# A minibinder against a TIGR04255 family protein

The target is a TIGR04255 family protein from Planctomycetia, or possibly one domain of it. The site is a face of β-strands, mixing hydrophobic and polar side chains, together with adjoining loops. An 84-residue minibinder is mutated against it, and each variant is compared with the best design so far. All structures and binding effects here are plausible predictions, and none has been measured.

Target sequence: MPTLQREPEQQVFSVVILGNFNPKIFHPLWYAQNELIAGQEIDEADDVLSSSEVSMFNWHGIHFQIEQHRFGLTTKDAARVPQLRDLAIGSFSLLEHTPLSAIGFNLESRFQLPSRDAWNSVGDRLAPKDQWQSILEDPGMLSVAMLGKRKDCSADRISIRVAPASGLENGVVVSINQHYNIETEQRISIADRNNEVMRALKDDWKSFRNYAESTAVSLACDGIEQAGTGS

Starting binder: MSEEDKKYRYIAGIYRSAYPRGQNPDAISALVDIEPIDTKKELDEYLEEVELEDNEEVRAFRIPKEEHPYAVKVFRRAVEWWEN

The two are predicted to dock like this:
Amino acid sequence: MPTLQREPEQQVFSVVILGNFNPKIFHPLWYAQNELIAGQEIDEADDVLSSSEVSMFNWHGIHFQIEQHRFGLTTKDAARVPQLRDLAIGSFSLLEHTPLSAIGFNLESRFQLPSRDAWNSVGDRLAPKDQWQSILEDPGMLSVAMLGKRKDCSADRISIRVAPASGLENGVVVSINQHYNIETEQRISIADRNNEVMRALKDDWKSFRNYAESTAVSLACDGIEQAGTGS
Amino acid sequence: MSEEDKKYRYIAGIYRSAYPRGQNPDAISALVDIEPIDTKKELDEYLEEVELEDNEEVRAFRIPKEEHPYAVKVFRRAVEWWEN
């Protein structure tokens, strides 16, 4: 029987950078030659897909997928999260003339709640039913998505979605995206755009992780821990 | 085997965001699944039949077989990563 641990069953972190890319560049050999991954592990990456439209490989629990307009690094392993940042920094420090247009930090957290009542309480808190009960019989939250800003962060927007999680009993999924517009009227030069991507990765990645983990727990789990307060 | 199928294989990727589908076409989305696909007909059927949540979209990539004679093996490893 699951109990509320205030920890997700699964987390997926990603860094996504939009721009104009040649996917074939992003090969394990290129990463090893430039000392971004260990050279002795390159033989494990010999099954690499490398093409003009997409390149992909897996290395140490990190999935690399580079498309003509999208660079993505993904991990399910919390221990590898600092490496996403470091690999992104390394890649675009080497490719300083590559046109970059946006960067996003993503965290998706899946929680299994201890009861159906707990699960229902998330929807009742995030999408109160008073107004809906005169309109719908047995109303229920499909999802809530909110757009806003963090107050101590220069990111252009934060997007948060909360929804039932398929595949988990009493499951809730929280998806958090921190987005930066990089190509703007005020940021025209390739160098200025790349500098802002590097700044975001260097300055904001760790605070994003802390914010996103804390926020996901709060959205999925708060109110459940207050069940005893009704005494 | 059609001439297309002699030359190409395909990968479909599923991408998920905090936005409902179509509200931000340039949105920063997380890749959450991949599916290797051997023929154009199978790709068309997959795209017709794939079930997407309201915050998901699908994109497909065409892979020349001449460039990647080992693509099936690589696809299986990538898919296994996502399944685990």

## Arg16Met

Arg16Met, in the binder's first strand, ranks about the same as the start. Arginine forms a salt bridge with target Glu108 but lies near the like charge of target Arg110. Methionine keeps the packing against Glu108 and gives up both attraction and repulsion, which may cancel.

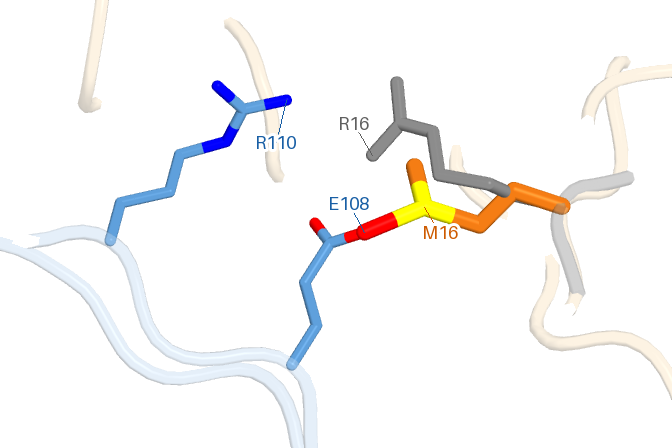
Arg16Met with target Glu108 and Arg110; in the close-ups, the old side chain is gray, the new one orange and target residues blue. Dashes in these pictures mark polar contacts in a single prediction; the text counts only contacts that most of the models share.

## Lys73Glu/Phe75Thr

Lys73Glu/Phe75Thr, in the third helix, ranks worse. Lys73 has no steady target contact, whereas Phe75 packs against target Leu49. The variant has no reliable pose to inspect. Losing a large hydrophobic ring is a plausible cause, but the charge reversal could also contribute.

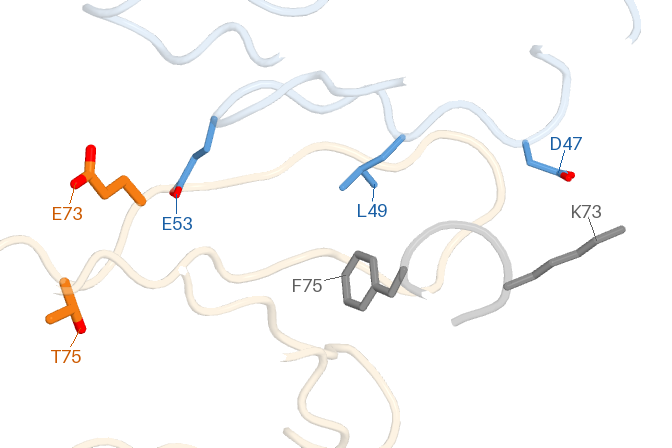
Lys73Glu/Phe75Thr laid onto the earlier pose, with target Asp47, Leu49 and Glu53.

## Asn55Lys/Ile63Leu

Asn55Lys/Ile63Leu is predicted to destabilize the complex greatly. Binder loop residue Asn55 rests against target Arg161, and Ile63, in the third strand, against target Leu49. Lysine could bring repulsion from that arginine, but the variant cannot be placed with confidence, and this pair alone does not separate the two effects.

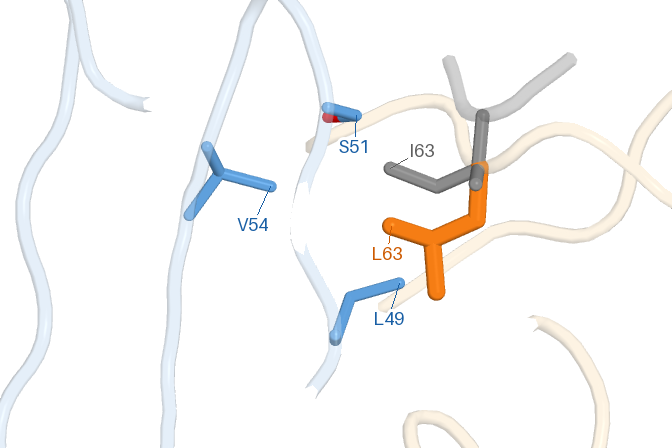
Ile63Leu laid onto the earlier pose, with target Leu49, Ser51 and Val54.

## Asn84Val

With Asn84Val, at the binder's C-terminus, the ranking hardly moves. Asparagine only grazes target Lys76, and valine grazes both it and target Gln10. The position seems too peripheral for this change in polarity to matter.

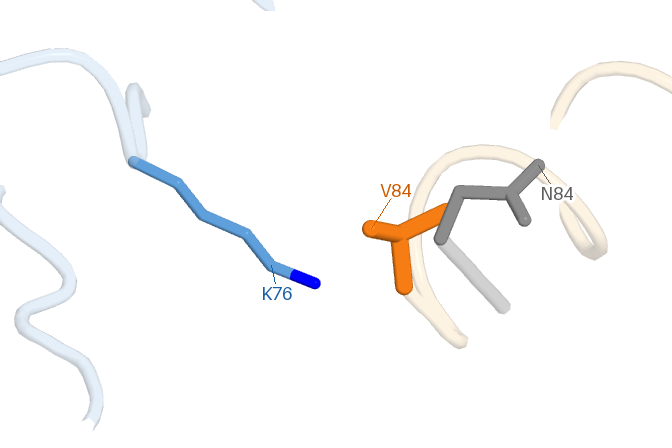
Asn84Val with target Lys76.

## Ile63Leu

On its own, Ile63Leu ranks worse. Isoleucine packs against target Leu49, while leucine makes only glancing contact with Leu49, Ser51 and Val54. Binder His68 also loses its contact with Leu49. The isomers are equally large, so shape probably matters: β-branched isoleucine suits a strand and may present its bulk better to this loop.

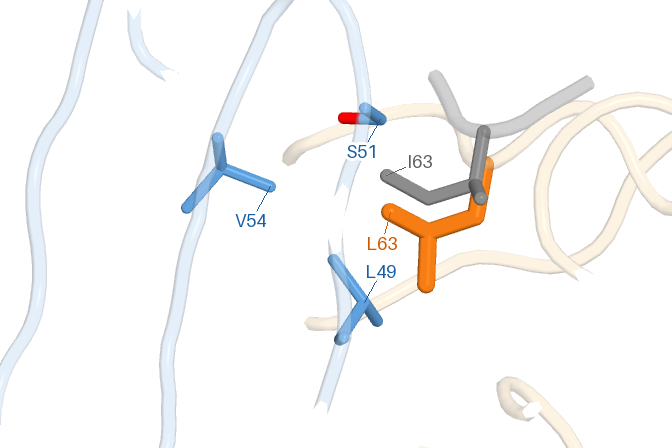
Ile63Leu with target Leu49, Ser51 and Val54.

## Tyr19Arg

Tyr19Arg, in a binder loop, leaves predicted stability essentially unchanged. Arginine retains tyrosine's packing against target Leu147 and Ser159 but loses the hydrogen bond to Ser159. Its long aliphatic stem appears to substitute adequately for the ring.

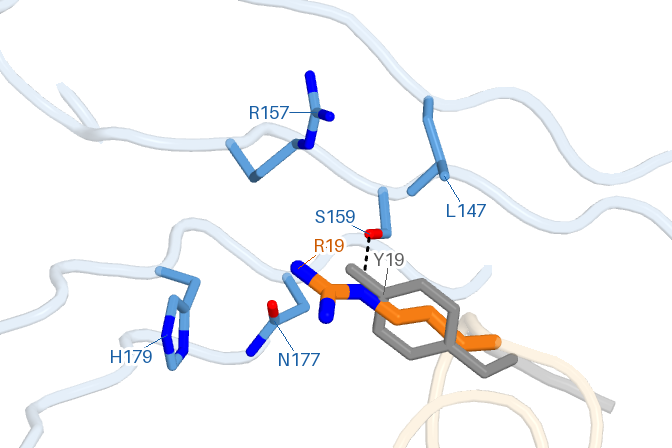
Tyr19Arg with target Leu147, Arg157, Ser159, Asn177 and His179.

## Ser29Lys/Asn84Phe

Ser29Lys/Asn84Phe is predicted to destabilize the complex. Loop residue 29 keeps its backbone hydrogen bond to target Arg70, and Phe84 finds no steady partner. Elsewhere, backbone hydrogen bonds from binder Ile28 to target Asn177 and from binder Arg62 to target Glu53 disappear. The cost may be indirect, and cannot be assigned to either mutation.

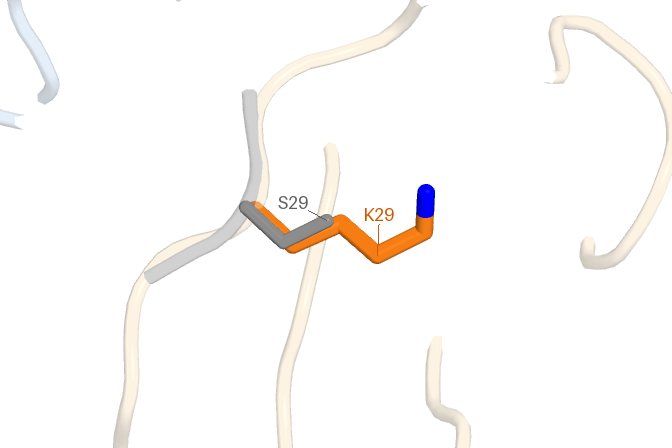
Ser29Lys, with no target residue close enough to be drawn.

## Ala18Trp/Trp81Asp

Ala18Trp/Trp81Asp ranks level with the start. In its loop, Ala18 touches target Ser159 and Ile160, while tryptophan spreads across Asn106, Ser159, Ser175 and Asn177. In the third helix, Asp81 gives up tryptophan's packing against target Asn58 and His63. A gain in one place may offset a loss in the other.

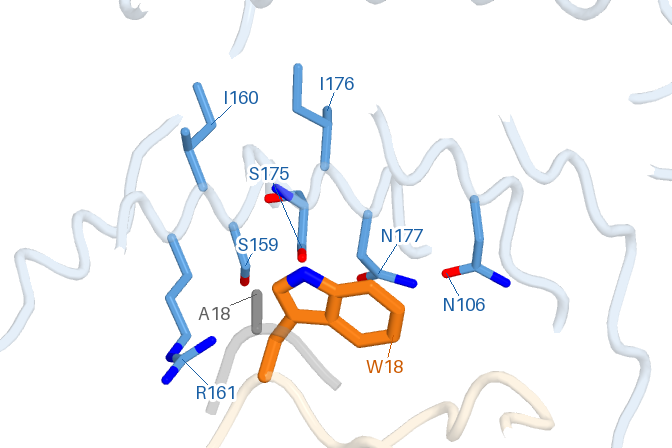
Ala18Trp with target residues including Asn106, Ser159, Ser175 and Asn177.

## Ile34Leu/Arg62Lys

The pair Ile34Leu/Arg62Lys makes little difference to the ranking. Residue 34, in the second strand, still packs against target Met56. Residue 62, in the third, keeps its hydrogen bond to target Glu53, a backbone interaction that needs no particular side chain.

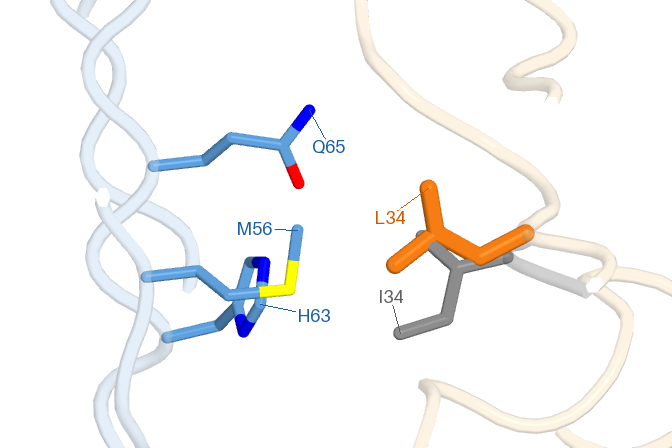
Ile34Leu with target Met56, His63 and Gln65.

## Arg16Gln

Arg16Gln ranks about the same. Glutamine only brushes target Glu108 and Ser175, without the salt bridge or the repulsion from target Arg110. Together with Arg16Met, this suggests that the charge at position 16 brings little net benefit.

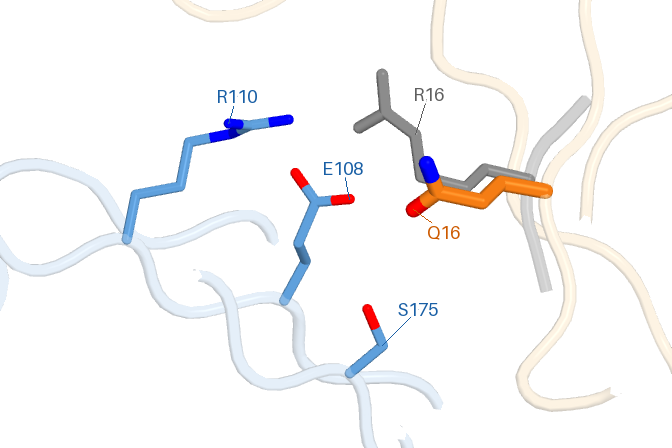
Arg16Gln with target Glu108, Arg110 and Ser175.

## Leu31Ile

Leu31Ile, in the second strand, is predicted to stabilize the complex and is carried forward. Leucine lies against polar target Gln65, whereas isoleucine packs against target Val12. A hydrophobic partner and a strand-favoring side chain are both plausible reasons. Contacts also change elsewhere: binder Ala18 trades target Ile160 for Ser175 and Ile176, and binder Ile28 loses its backbone hydrogen bond to target Asn177.

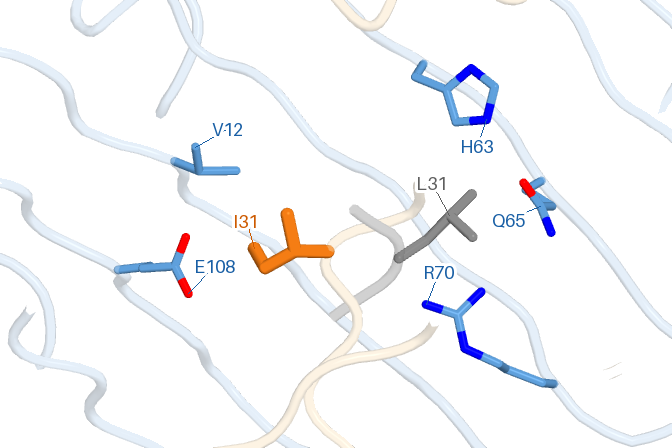
Leu31Ile with target Val12, His63, Gln65, Arg70 and Glu108.

## Arg62His

Arg62His ranks alongside the Leu31Ile design. Histidine keeps the backbone hydrogen bond to target Glu53 and adds side-chain hydrogen bonding and packing there. Binder Ile63, however, loses contact with target Ser51, and binder Glu67 its hydrogen bond to target Ser52, perhaps cancelling the gain.

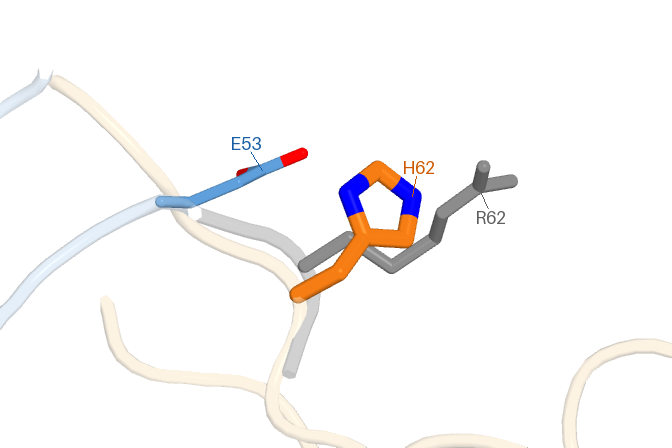
Arg62His with target Glu53.

## Ala30Glu

Ala30Glu, in the second strand, ranks worse. Alanine sits lightly against the target's strands. Glutamate reaches target Val12 and forms a salt bridge with Lys76, but also approaches the negative charge of Glu108. The pose shifts, and binder Arg16 loses its salt bridge to Glu108. Added bulk and repulsion may outweigh the new ion pair.

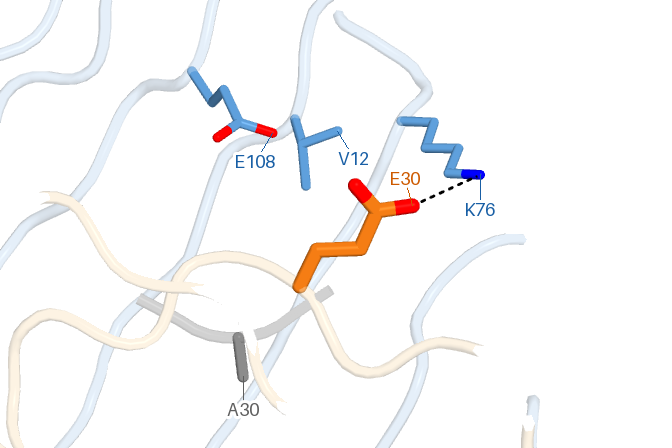
Ala30Glu with target Val12, Lys76 and Glu108, the old binder laid onto the new pose.

## Ile63Leu with Ile31 in place

Made in the Leu31Ile design, Ile63Leu is predicted to destabilize the complex. Isoleucine contacts target Leu49 and Ser51, but leucine keeps only Leu49. The pose shifts, and binder Tyr19 loses its hydrogen bond to target Ser159. Again, the fit to the target loop seems sensitive to branching.

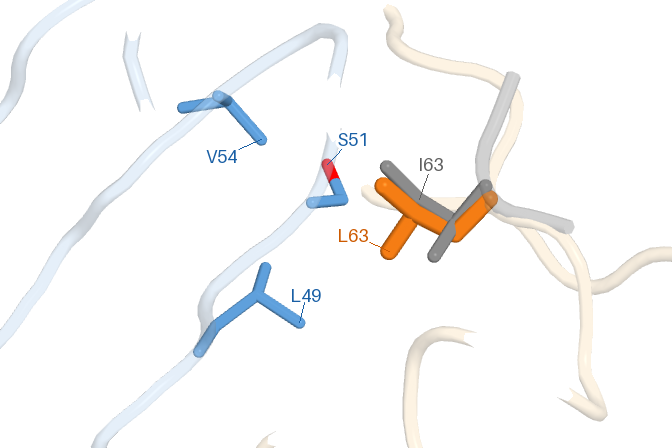
Ile63Leu with target Leu49, Ser51 and Val54.

## Ile28Val

Ile28Val has no clear effect on the ranking. In the best design so far, this loop residue only skims target Val16 and Asn106. Valine does likewise and also brushes Asn177, so the missing methyl group probably had little packing to contribute in this pose.

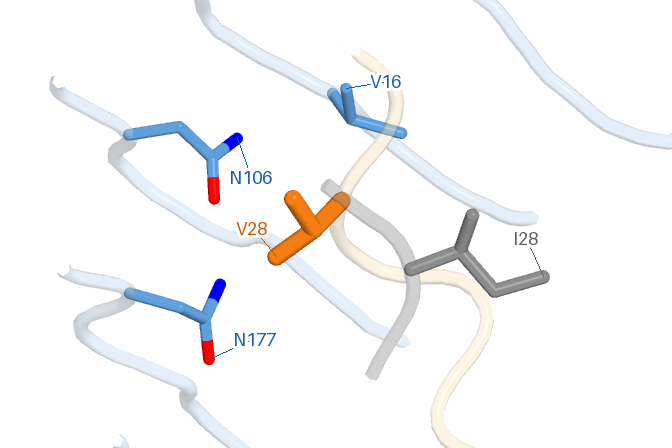
Ile28Val with target Val16, Asn106 and Asn177.

## Val32Ile/Ile63Leu

Val32Ile/Ile63Leu ranks worse. In the second strand, Val32 lightly touches target Gln65 and Arg70, while Ile32 has no steady contact. Residue 63 again keeps target Leu49 and loses Ser51. The result agrees with Ile63Leu alone and leaves the effect of Val32Ile unresolved.

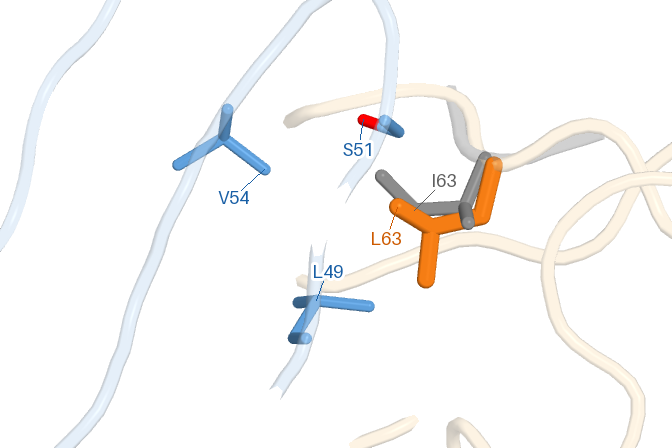
Ile63Leu with target Leu49, Ser51 and Val54.

## Asp26Ser/Leu43Ala

Asp26Ser/Leu43Ala is predicted to stabilize the complex greatly, and both mutations are carried forward. Loop residue Asp26 makes a backbone hydrogen bond to target His179. Serine instead bonds through its backbone to target Asn106 and Asn177, and through its side chain to Asn177 and His179. Residue 43, in the second helix, has no steady target contact before or after.

The pose shifts. Binder Ala18 gains a backbone hydrogen bond to target Arg161, and binder Tyr19 bonds to the backbone of target Ser159 and Ser175, while binder Tyr15 leaves target Glu67 and Arg70. A small, neutral serine may settle against the strands more easily than a charged aspartate, which is costly to strip of water. Ala43 could also alter the binder's internal packing, and neither mutation is tested alone.

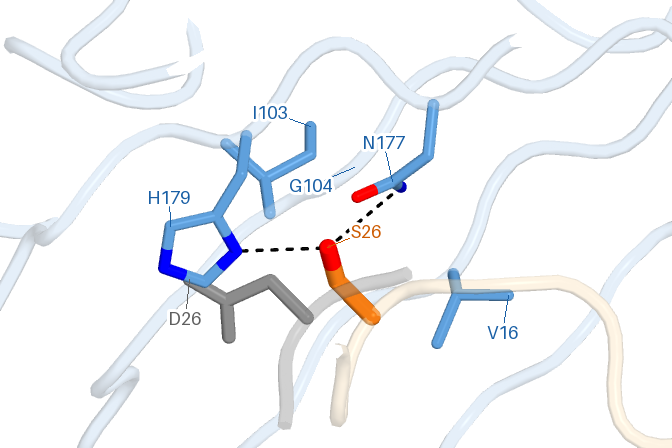
Asp26Ser with target Val16, Ile103, Gly104, Asn177 and His179, the old binder laid onto the new pose.

## Tyr15Ser

Tyr15Ser, in the first strand, ranks about the same as the best design so far and is not kept. Tyrosine's hydrogen bond to target Gln65 disappears, and serine makes no steady contact. That bond apparently contributes little in this pose.

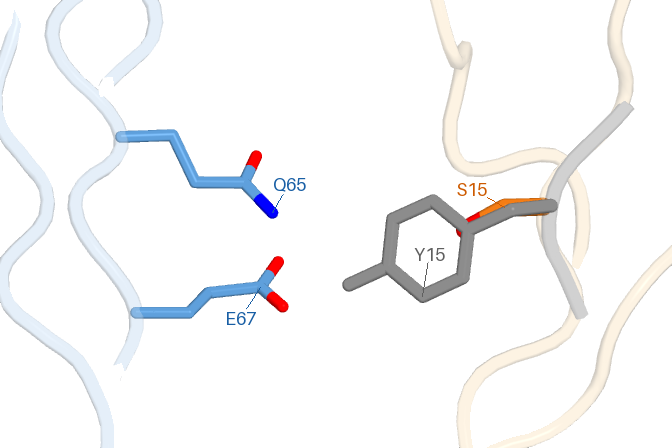
Tyr15Ser with target Gln65 and Glu67.

## The resulting design

The overall best design carries Asp26Ser/Leu31Ile/Leu43Ala. It ranks far better than the start, and its interface is predicted with confidence.

Final binder: MSEEDKKYRYIAGIYRSAYPRGQNPSAISAIVDIEPIDTKKEADEYLEEVELEDNEEVRAFRIPKEEHPYAVKVFRRAVEWWEN

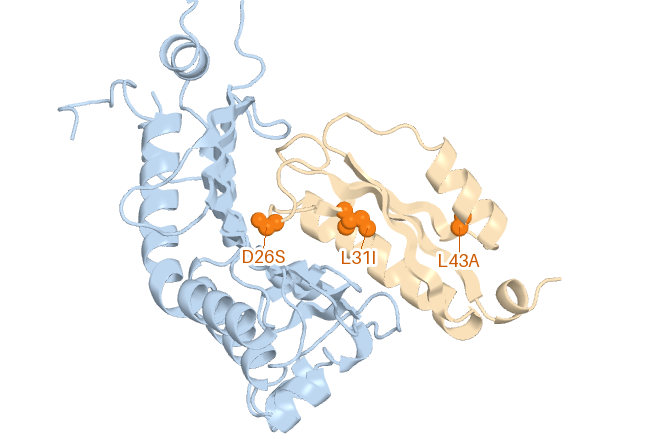
The whole final complex, with the target pale blue, the binder pale orange and side chains that differ from the start as orange spheres.

## What this target wants from a binder

On the target's strands, the predictions favor a close-fitting loop rich in hydrogen bonds. Binder Tyr19, Asn24 and Ser26 engage the patch formed by target Asn106, Ser159, Ser175, Asn177 and His179, while binder Pro25 covers target Leu18 and binder Ile28 covers Val12 and Ser14. A small polar residue at 26 is favored in combination with Ala43.

Around the target loop from Asp47 to Val54, the models favor hydrophobic side chains. Binder Phe61 lies against target Val54, and binder Ala71, Val74 and Phe75 against target Leu49. Nearby, binder Trp81 and Trp82 cover target Thr74. Salt bridges join binder Arg59 to target Glu67 and binder Arg77 to target Asp47, though neither is tested by mutation.

Isoleucine is favored over leucine at binder positions 31 and 63, although neither is a main contact in the final pose. The changes to avoid are Ile63Leu, Ala30Glu and the pairs Lys73Glu/Phe75Thr and Ser29Lys/Asn84Phe. Positions 15, 16 and 62 tolerate the substitutions tried, and an added contact does not by itself improve predicted binding.